Nanobody design against a Xanthomonadales DUF4286 protein

The target was a DUF4286 domain-containing protein from Xanthomonadales, possibly a single domain of a longer chain. The site combined a helical surface with neighbouring strands. All structures and binding outcomes here were computed from modelled interfaces, not measured.

Target sequence: MEAIYEVSLEIDLALRDEYRPWLEEHVRQMLALPGFLGAEIHELSEPPPPPGRWRYCVPYRLRDRAALDAYLSEHAARMRADGVARFGDRFSASRRILQLVARY

Starting nanobody: QVKLQESGGGLVQPGGSLRLSCASSVPISSIIFMGWYRQAPGKQRELVAGIDSRGNPEYADSVKGRFTISRDDAKNTVFLQMNSLTTEDTAVYYCNAFLRRGGRLYDYWGQGTQVTVSS

Predicted complex (target, then binder):
């Protein structure tokens, strides 16, 4: 059953123009890894971001939970560090793991 | 609030050894992954070594056989023993913890400790 690795991002609004092209390339790099089926980049419109901040949500679809676990063990530490190396403390991220139980 | 405190960095000659420590303000038994990254000037931050909640270690190819990661749950501390150091190991070393809080997964980072290998 497919799994979702949902990454929630909050950034300093002043970085938005620099961050977005980096994020698009980062997503392409993630999709080149084994088990990734696709991703979307969403801007959060509700609730609105705090003043001076901007928020994205990036759900990555994985073939199954085992593929997600393999990513977490083999690649995630490196991929998580890329944003910190570039943007330091001016962004933050949190993640959820979702399991597909039904599709309509 | 999760806090990570690195120590043990410094200046060392090639072939020497250092031991880095990262003390956690939360029990390391609750941490999914804890590890060490390094960043040299003009380079990207790279994973050096990490250890998961089950005690399984992971190493970058460039440090295998020279570095050993370990954990001490009673001290809430992860250690990186660095042997046979070379000038290529010169970098700021950052402690990282990846853990669950409030149903979500977060990274926490220390402030970094400088390791300088020079003759």
């Amino acid at each position: 059953m497919e799994a979702i690795y949902e990454v929630s991002l909050e950034i300093d609004l002043a970085l938005r123009d620099e961050y977005r092209p980096w994020l698009e390339e980062h997503v392409r790099q993630m999709l080149a890894l084994p088990g990734f089926l696709g991703a979307e980049i969403h801007e959060l419109s509700e609730p609105p971001p705090p003043p001076g901040r901007w928020r994205y949500c990036v759900p990555y679809r994985l073939r199954d939970r085992a593929a997600l676990d393999a990513y977490l063990s083999e690649h995630a530490a490196r991929m998580r560090a890329d944003g910190v190396a570039r943007f330091g403390d001016r962004f933050s991220a949190s993640r959820r793991i979702l399991q597909l139980v039904a599709r309509y | 609030q999760v806090k990570l405190q690195e120590s043990g960095g410094g200046l060392v000659q090639p072939g020497g050894s250092l031991r880095l420590s990262c003390a956690s303000s939360v029990p390391i038994s609750s941490i999914i992954f804890m590890g060490w990254y390094r960043q040299a000037p003009g380079k990207q931050r790279e994973l050096v070594a990490g250890i998961d909640s089950r005690g399984n270690p992971e190493y970058a190819d460039s440090v295998k056989g020279r570095f050993t990661i370990s954990r001490d749950d009673a001290k809430n501390t992860v250690f990186l023993q660095m042997n046979s150091l070379t000038t290529e190991d010169t970098a700021v070393y950052y402690c990282n913890a990846f853990l669950r809080r409030g149903g979500r997964l977060y990274d926490y980072w220390g402030q970094g400790t400088q390791v300088t290998v020079s003759s």

Numbering runs sequentially along each chain, without an antibody scheme. The target's helical surface spanned Leu72 to Ala85, and its strands presented Glu6, Ser8 and Ser92 through Ile97. Initially, the nanobody's framework residues Tyr37, Arg45 and Trp109 lay against the helical part, while CDR3 reached across target Arg80 to the strands. Each design was made from, and compared with, the best so far, called the incumbent.

Design 1. Phe98Tyr/Arg104Ser, both in CDR3, underperformed the incumbent in silico by a wide margin. Phe98 had rested on target Arg80 and Arg95, while Arg104 formed a salt bridge with target Glu6 and hydrogen bonds with Ser8 and Ser94. Serine is probably too short to replace those links, but the variant could not be placed reliably, and neither change could be blamed alone.

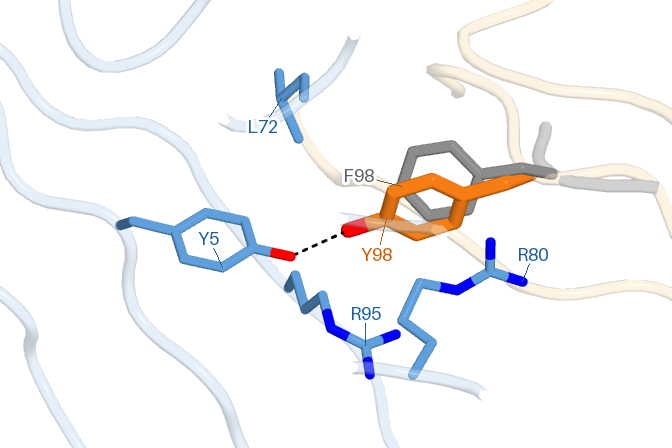
Phe98Tyr near target Leu72, Arg80 and Arg95, with the old side chain gray, the new one orange and target residues blue. The close-ups each come from a single predicted structure, whose polar contacts are dashed; the discussion ignores those that don't recur across predictions.

Design 2. Phe98Asp underperformed in silico. A carboxylate could in principle pair with target Arg80 and Arg95, but no dependable binding geometry emerged. In this background, the charge apparently did not make up for losing the ring's packing.

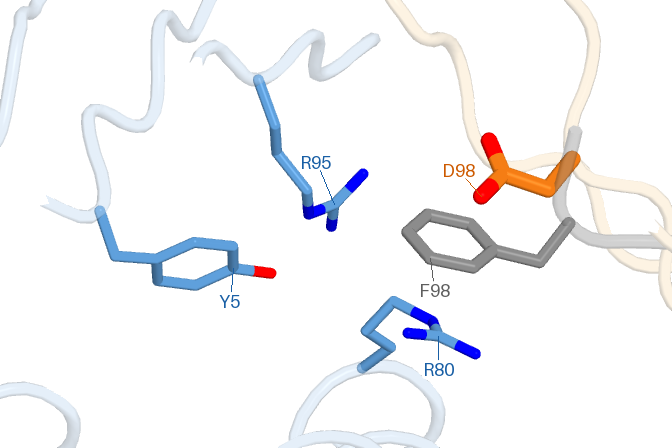
Phe98Asp beside target Tyr5, Arg80 and Arg95.

Design 3. Arg104Glu/Leu105Gln fell far below the incumbent in silico. CDR3 Leu105 had made a backbone hydrogen bond with target Arg95 and packed against Arg95 and Ile97. The changes made that side chain polar and reversed the charge facing target Glu6. Either could have hurt, and the resulting placement was too uncertain to tell.

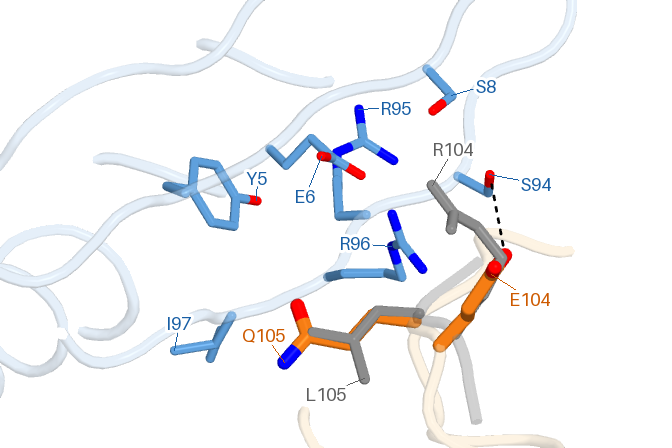
Arg104Glu/Leu105Gln with target Glu6, Ser8 and Ser94 through Ile97.

Design 4. Phe33Tyr/Asp107Phe underperformed heavily in silico. CDR1 Phe33 had touched target Ala77, and CDR3 Asp107 had formed salt bridges with target Arg80 and Arg95. No reliable complex was predicted. Losing the acid was a plausible cause, though the added hydroxyl at 33 was not tested separately.

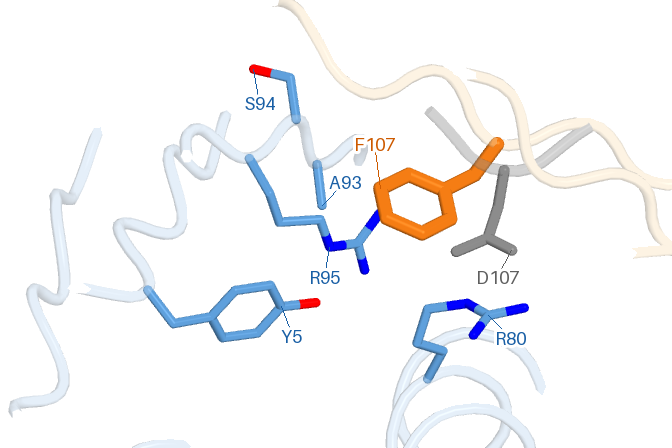
Asp107Phe laid onto the earlier design's pose, near target Arg80, Ala93, Ser94 and Arg95.

Design 5. Arg104Asn/Tyr106Asn roughly matched the incumbent in silico. Arg104's polar network and the packing of CDR3 Tyr106 on target Ser94 gave way to glancing contacts along the strand, and binder Asp107 stopped packing on target Arg80. These losses did not explain the tie, but it suggested that Arg104 was replaceable. The changes were not kept.

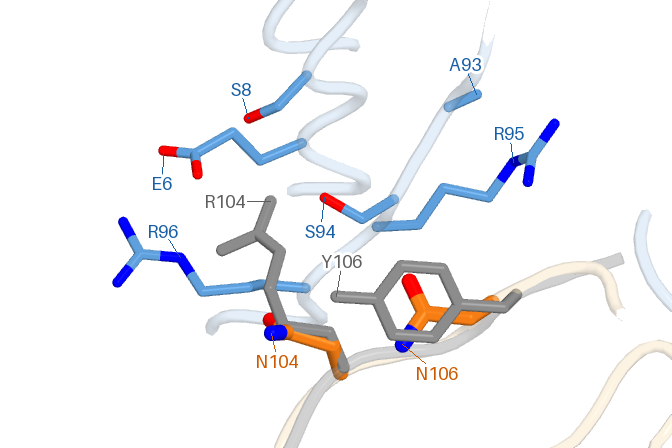
Arg104Asn/Tyr106Asn with target Glu6, Ser8 and Ala93 through Arg96.

Design 6. With Phe98Tyr/Tyr106Gly, performance in silico was about level, and the incumbent stayed. The nanobody bound differently in the model: Tyr98 lay against target Arg78 and Met79 instead of Arg80 and Arg95, and Gly106 had no lasting contact. The tie therefore said little about either change in the original arrangement.

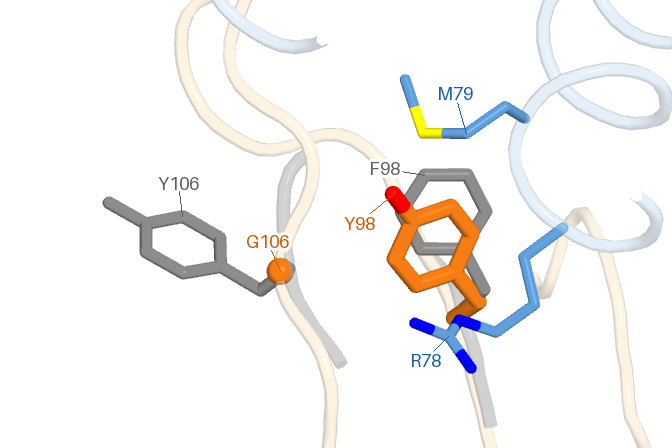
Phe98Tyr/Tyr106Gly near target Arg78 and Met79, with the old binder laid onto the new pose.

Design 7. Asp107His underperformed the incumbent in silico. Mostly neutral histidine would be a poor substitute in the salt bridges to target Arg80 and Arg95, and the complex could not be modelled with confidence. Together with design 4, this suggested that the arginine pair favored an acidic partner.

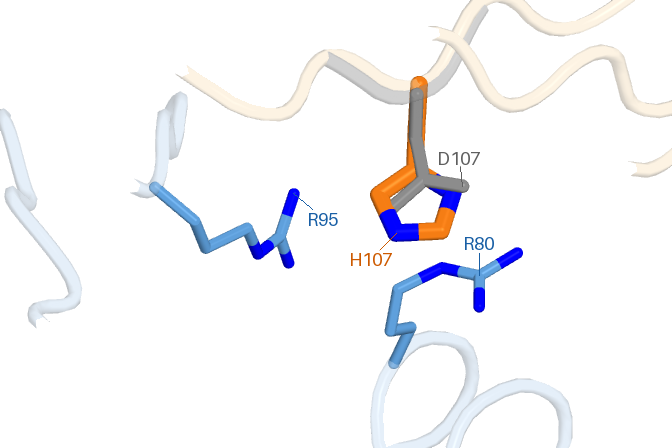
Asp107His laid onto the earlier design's pose, beside target Arg80 and Arg95.

Design 8. Ile32Phe, in CDR1, outperformed the incumbent in silico and was carried forward. Neither side chain touched the target consistently, although framework Gln39 gained packing on target Ala85. The larger ring may have acted indirectly on the loop or the binder's seating; its own contacts offered no explanation.

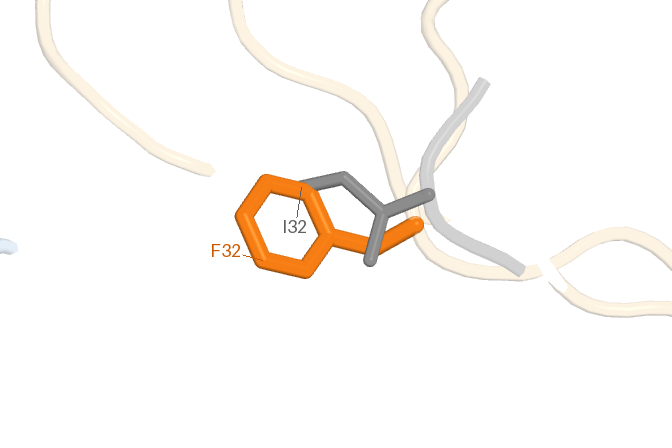
Ile32Phe, with no target residue close enough to be drawn.

Design 9. Phe98Tyr/Arg104Glu underperformed badly in silico. With no trustworthy placement, nothing could be seen to replace Phe98's packing on the target arginines or Arg104's polar bonds. Repulsion between binder Glu104 and target Glu6 would fit this result and design 3, but both carried a second change.

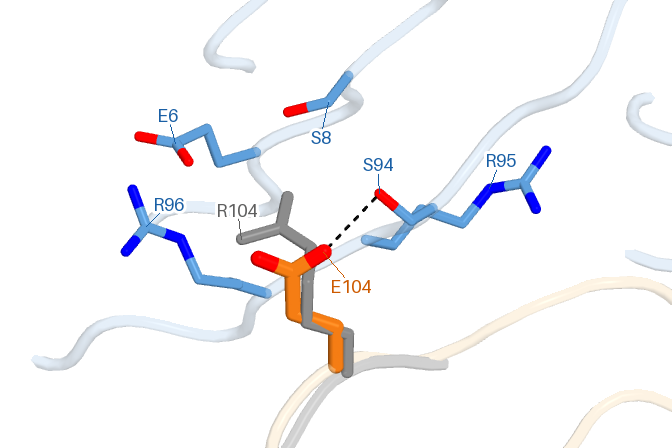
Arg104Glu with target Glu6, Ser8, Ser94, Arg95 and Arg96.

Design 10. Tyr106Gly, on its own, greatly underperformed in silico. Tyrosine had packed on target Ser94, whereas glycine only grazed Arg95. The binder shifted, losing Tyr37's hydrogen bond and packing at target Ala77 and Gln39's contact with target Ala85. A side chain at 106 probably helped steady this arrangement, which design 6 had abandoned.

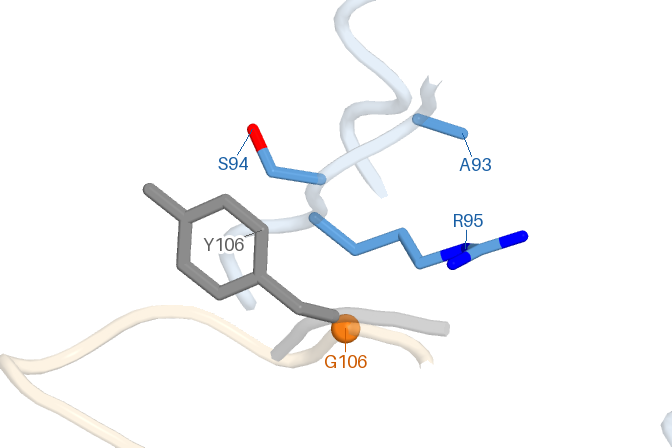
Tyr106Gly beside target Ala93, Ser94 and Arg95.

Design 11. Arg104Glu/Leu105Gln, now combined with the incumbent's Phe32, again underperformed by far in silico. The incumbent's salt bridge to target Glu6, backbone bond to Arg95 and leucine packing on Ile97 had no identifiable replacements, since the placement was again uncertain. Phe32 did not rescue the pair.

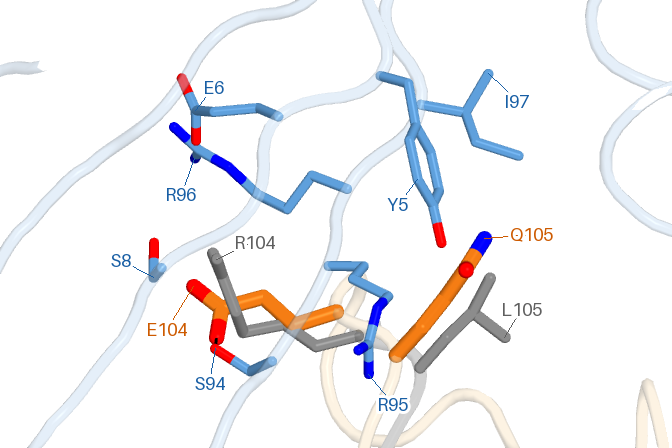
Arg104Glu/Leu105Gln near target Glu6, Ser8, Arg95 and Ile97.

Design 12. Asp52Val/Phe98Asp outperformed the incumbent in silico and replaced it. In CDR2, Asp52 had lacked a steady partner, while Val52 made a hydrophobic contact with target Leu72. Asp98 exchanged ring packing for salt bridges with target Arg80 and Arg95. The binder moved: Phe32 reached target Ile97, Tyr37 left target Ala77 and gained Val84, and Gln44 bonded to the backbone of target Ala85 as Gln39 lost contact there. Given design 2, Asp98 seemed to need support from Val52, Phe32 or both.

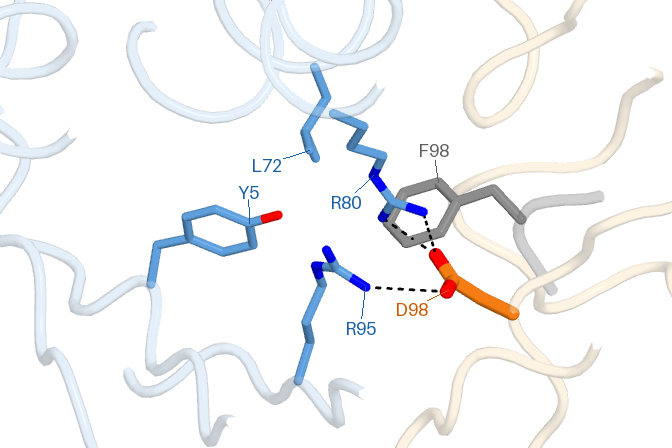
Phe98Asp with target Tyr5, Leu72, Arg80 and Arg95.

Design 13. Gly103Asn/Tyr106Gln, both in CDR3, outperformed in silico and became the incumbent. Position 103 only brushed target Arg96 before and after. Gln106 kept the packing on target Ser94 and added a hydrogen bond to the backbone of Ala93. A flexible amide suits an exposed strand backbone, making this the likelier source of the gain, though neither change was isolated.

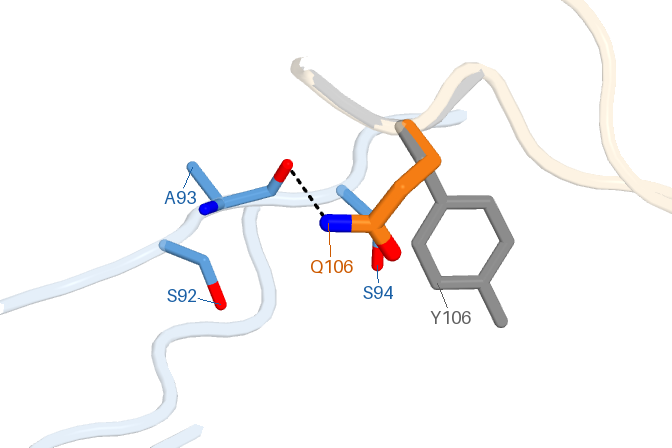
Tyr106Gln beside target Ser92, Ala93 and Ser94.

Design 14. The reversal Asp98Phe underperformed sharply in silico. Salt bridges with target Arg80 and Arg95 became packing contacts again, and the binder shifted. Phe32 lost target Arg95 and Ile97, and Val52 moved from target Leu72 to Ser73. Binder Phe33 regained target Ala77, and Asn96 its hydrogen bond to target Arg80, evidently without compensating. This single change showed that Asp98 mattered in the new background.

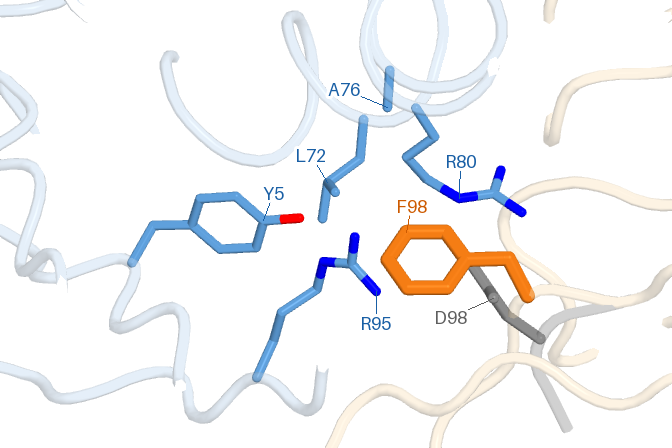
Asp98Phe near target Leu72, Ala76, Arg80 and Arg95, with the old binder laid onto the new pose.

Design 15. Arg104Tyr performed about as well as the incumbent in silico and was not adopted. Tyrosine gave up the bonds to target Glu6, Ser8 and Ser94, but still packed on Ser94 and Arg96 and hydrogen-bonded to Arg96. That bond, plus relief of the like-charge repulsion from target Arg96, may have offset the losses.

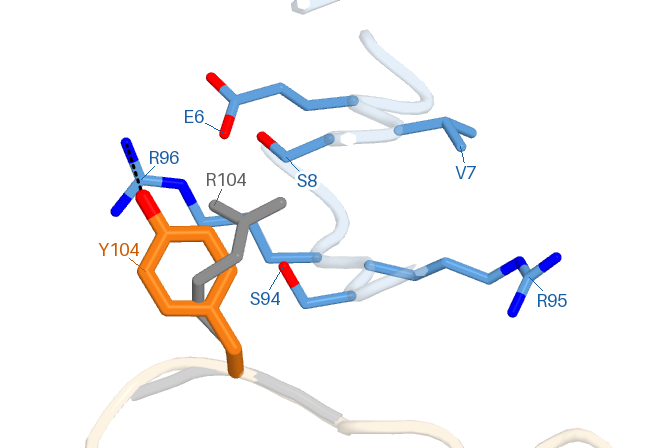
Arg104Tyr with target Glu6, Ser8, Ser94 and Arg96.

Design 16. Glu58Gly, in CDR2, substantially underperformed in silico. Glu58 had packed against target Ala77, and glycine made no stable contact. As the binder shifted, Val52 lost target Ala76 and Ala77 and Phe32 lost target Arg95, although Leu105 gained packing on Arg95. Glutamate probably contributed bulk against the helix, and glycine may also have loosened CDR2.

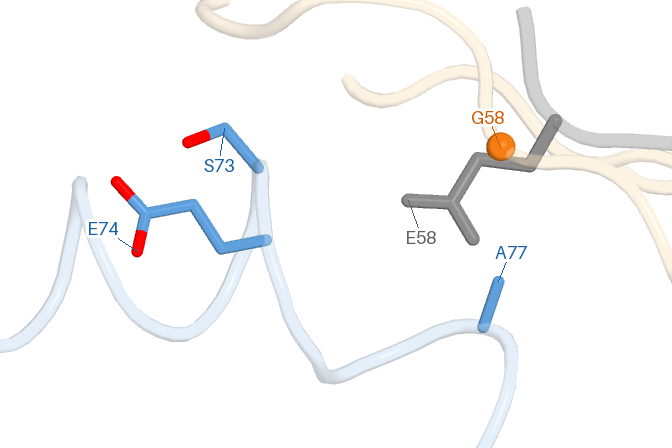
Glu58Gly near target Ser73, Glu74 and Ala77.

The best overall was design 13, carrying Ile32Phe/Asp52Val/Phe98Asp/Gly103Asn/Tyr106Gln. It far outperformed the starting nanobody in silico, with a confidently predicted interface.

Final nanobody: QVKLQESGGGLVQPGGSLRLSCASSVPISSIFFMGWYRQAPGKQRELVAGIVSRGNPEYADSVKGRFTISRDDAKNTVFLQMNSLTTEDTAVYYCNADLRRGNRLQDYWGQGTQVTVSS

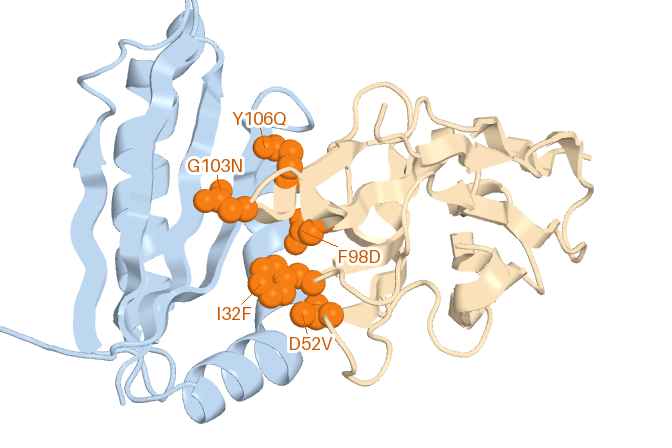
The whole final complex, with the target pale blue, the binder pale orange and side chains that differ from the start as orange spheres.

The predictions favored an acidic partner for target Arg80 and Arg95. Binder Asp107 filled that role initially; in the final design Asp98 did, while Asp107 bonded to the backbone of target Ala93. Asp98 was favored only with Phe32 and Val52 present, which provided hydrophobic cover for target Leu72, Ala76, Ala77 and Ile97. Binder Glu58 added packing on target Ala77, and framework Tyr37, Arg45, Leu47 and Trp109 covered the helix onward to Val84.

Along the target strand, the models favored backbone pairing through binder Leu105 and Asp107, with a side chain at 106, such as glutamine, able to pack and hydrogen-bond. Position 104 accepted arginine or tyrosine about equally. The predictions argued against glycine at 58 or 106 in this binding mode, removing the acid that faced the arginine pair, and, less certainly, glutamate at 104 near target Glu6.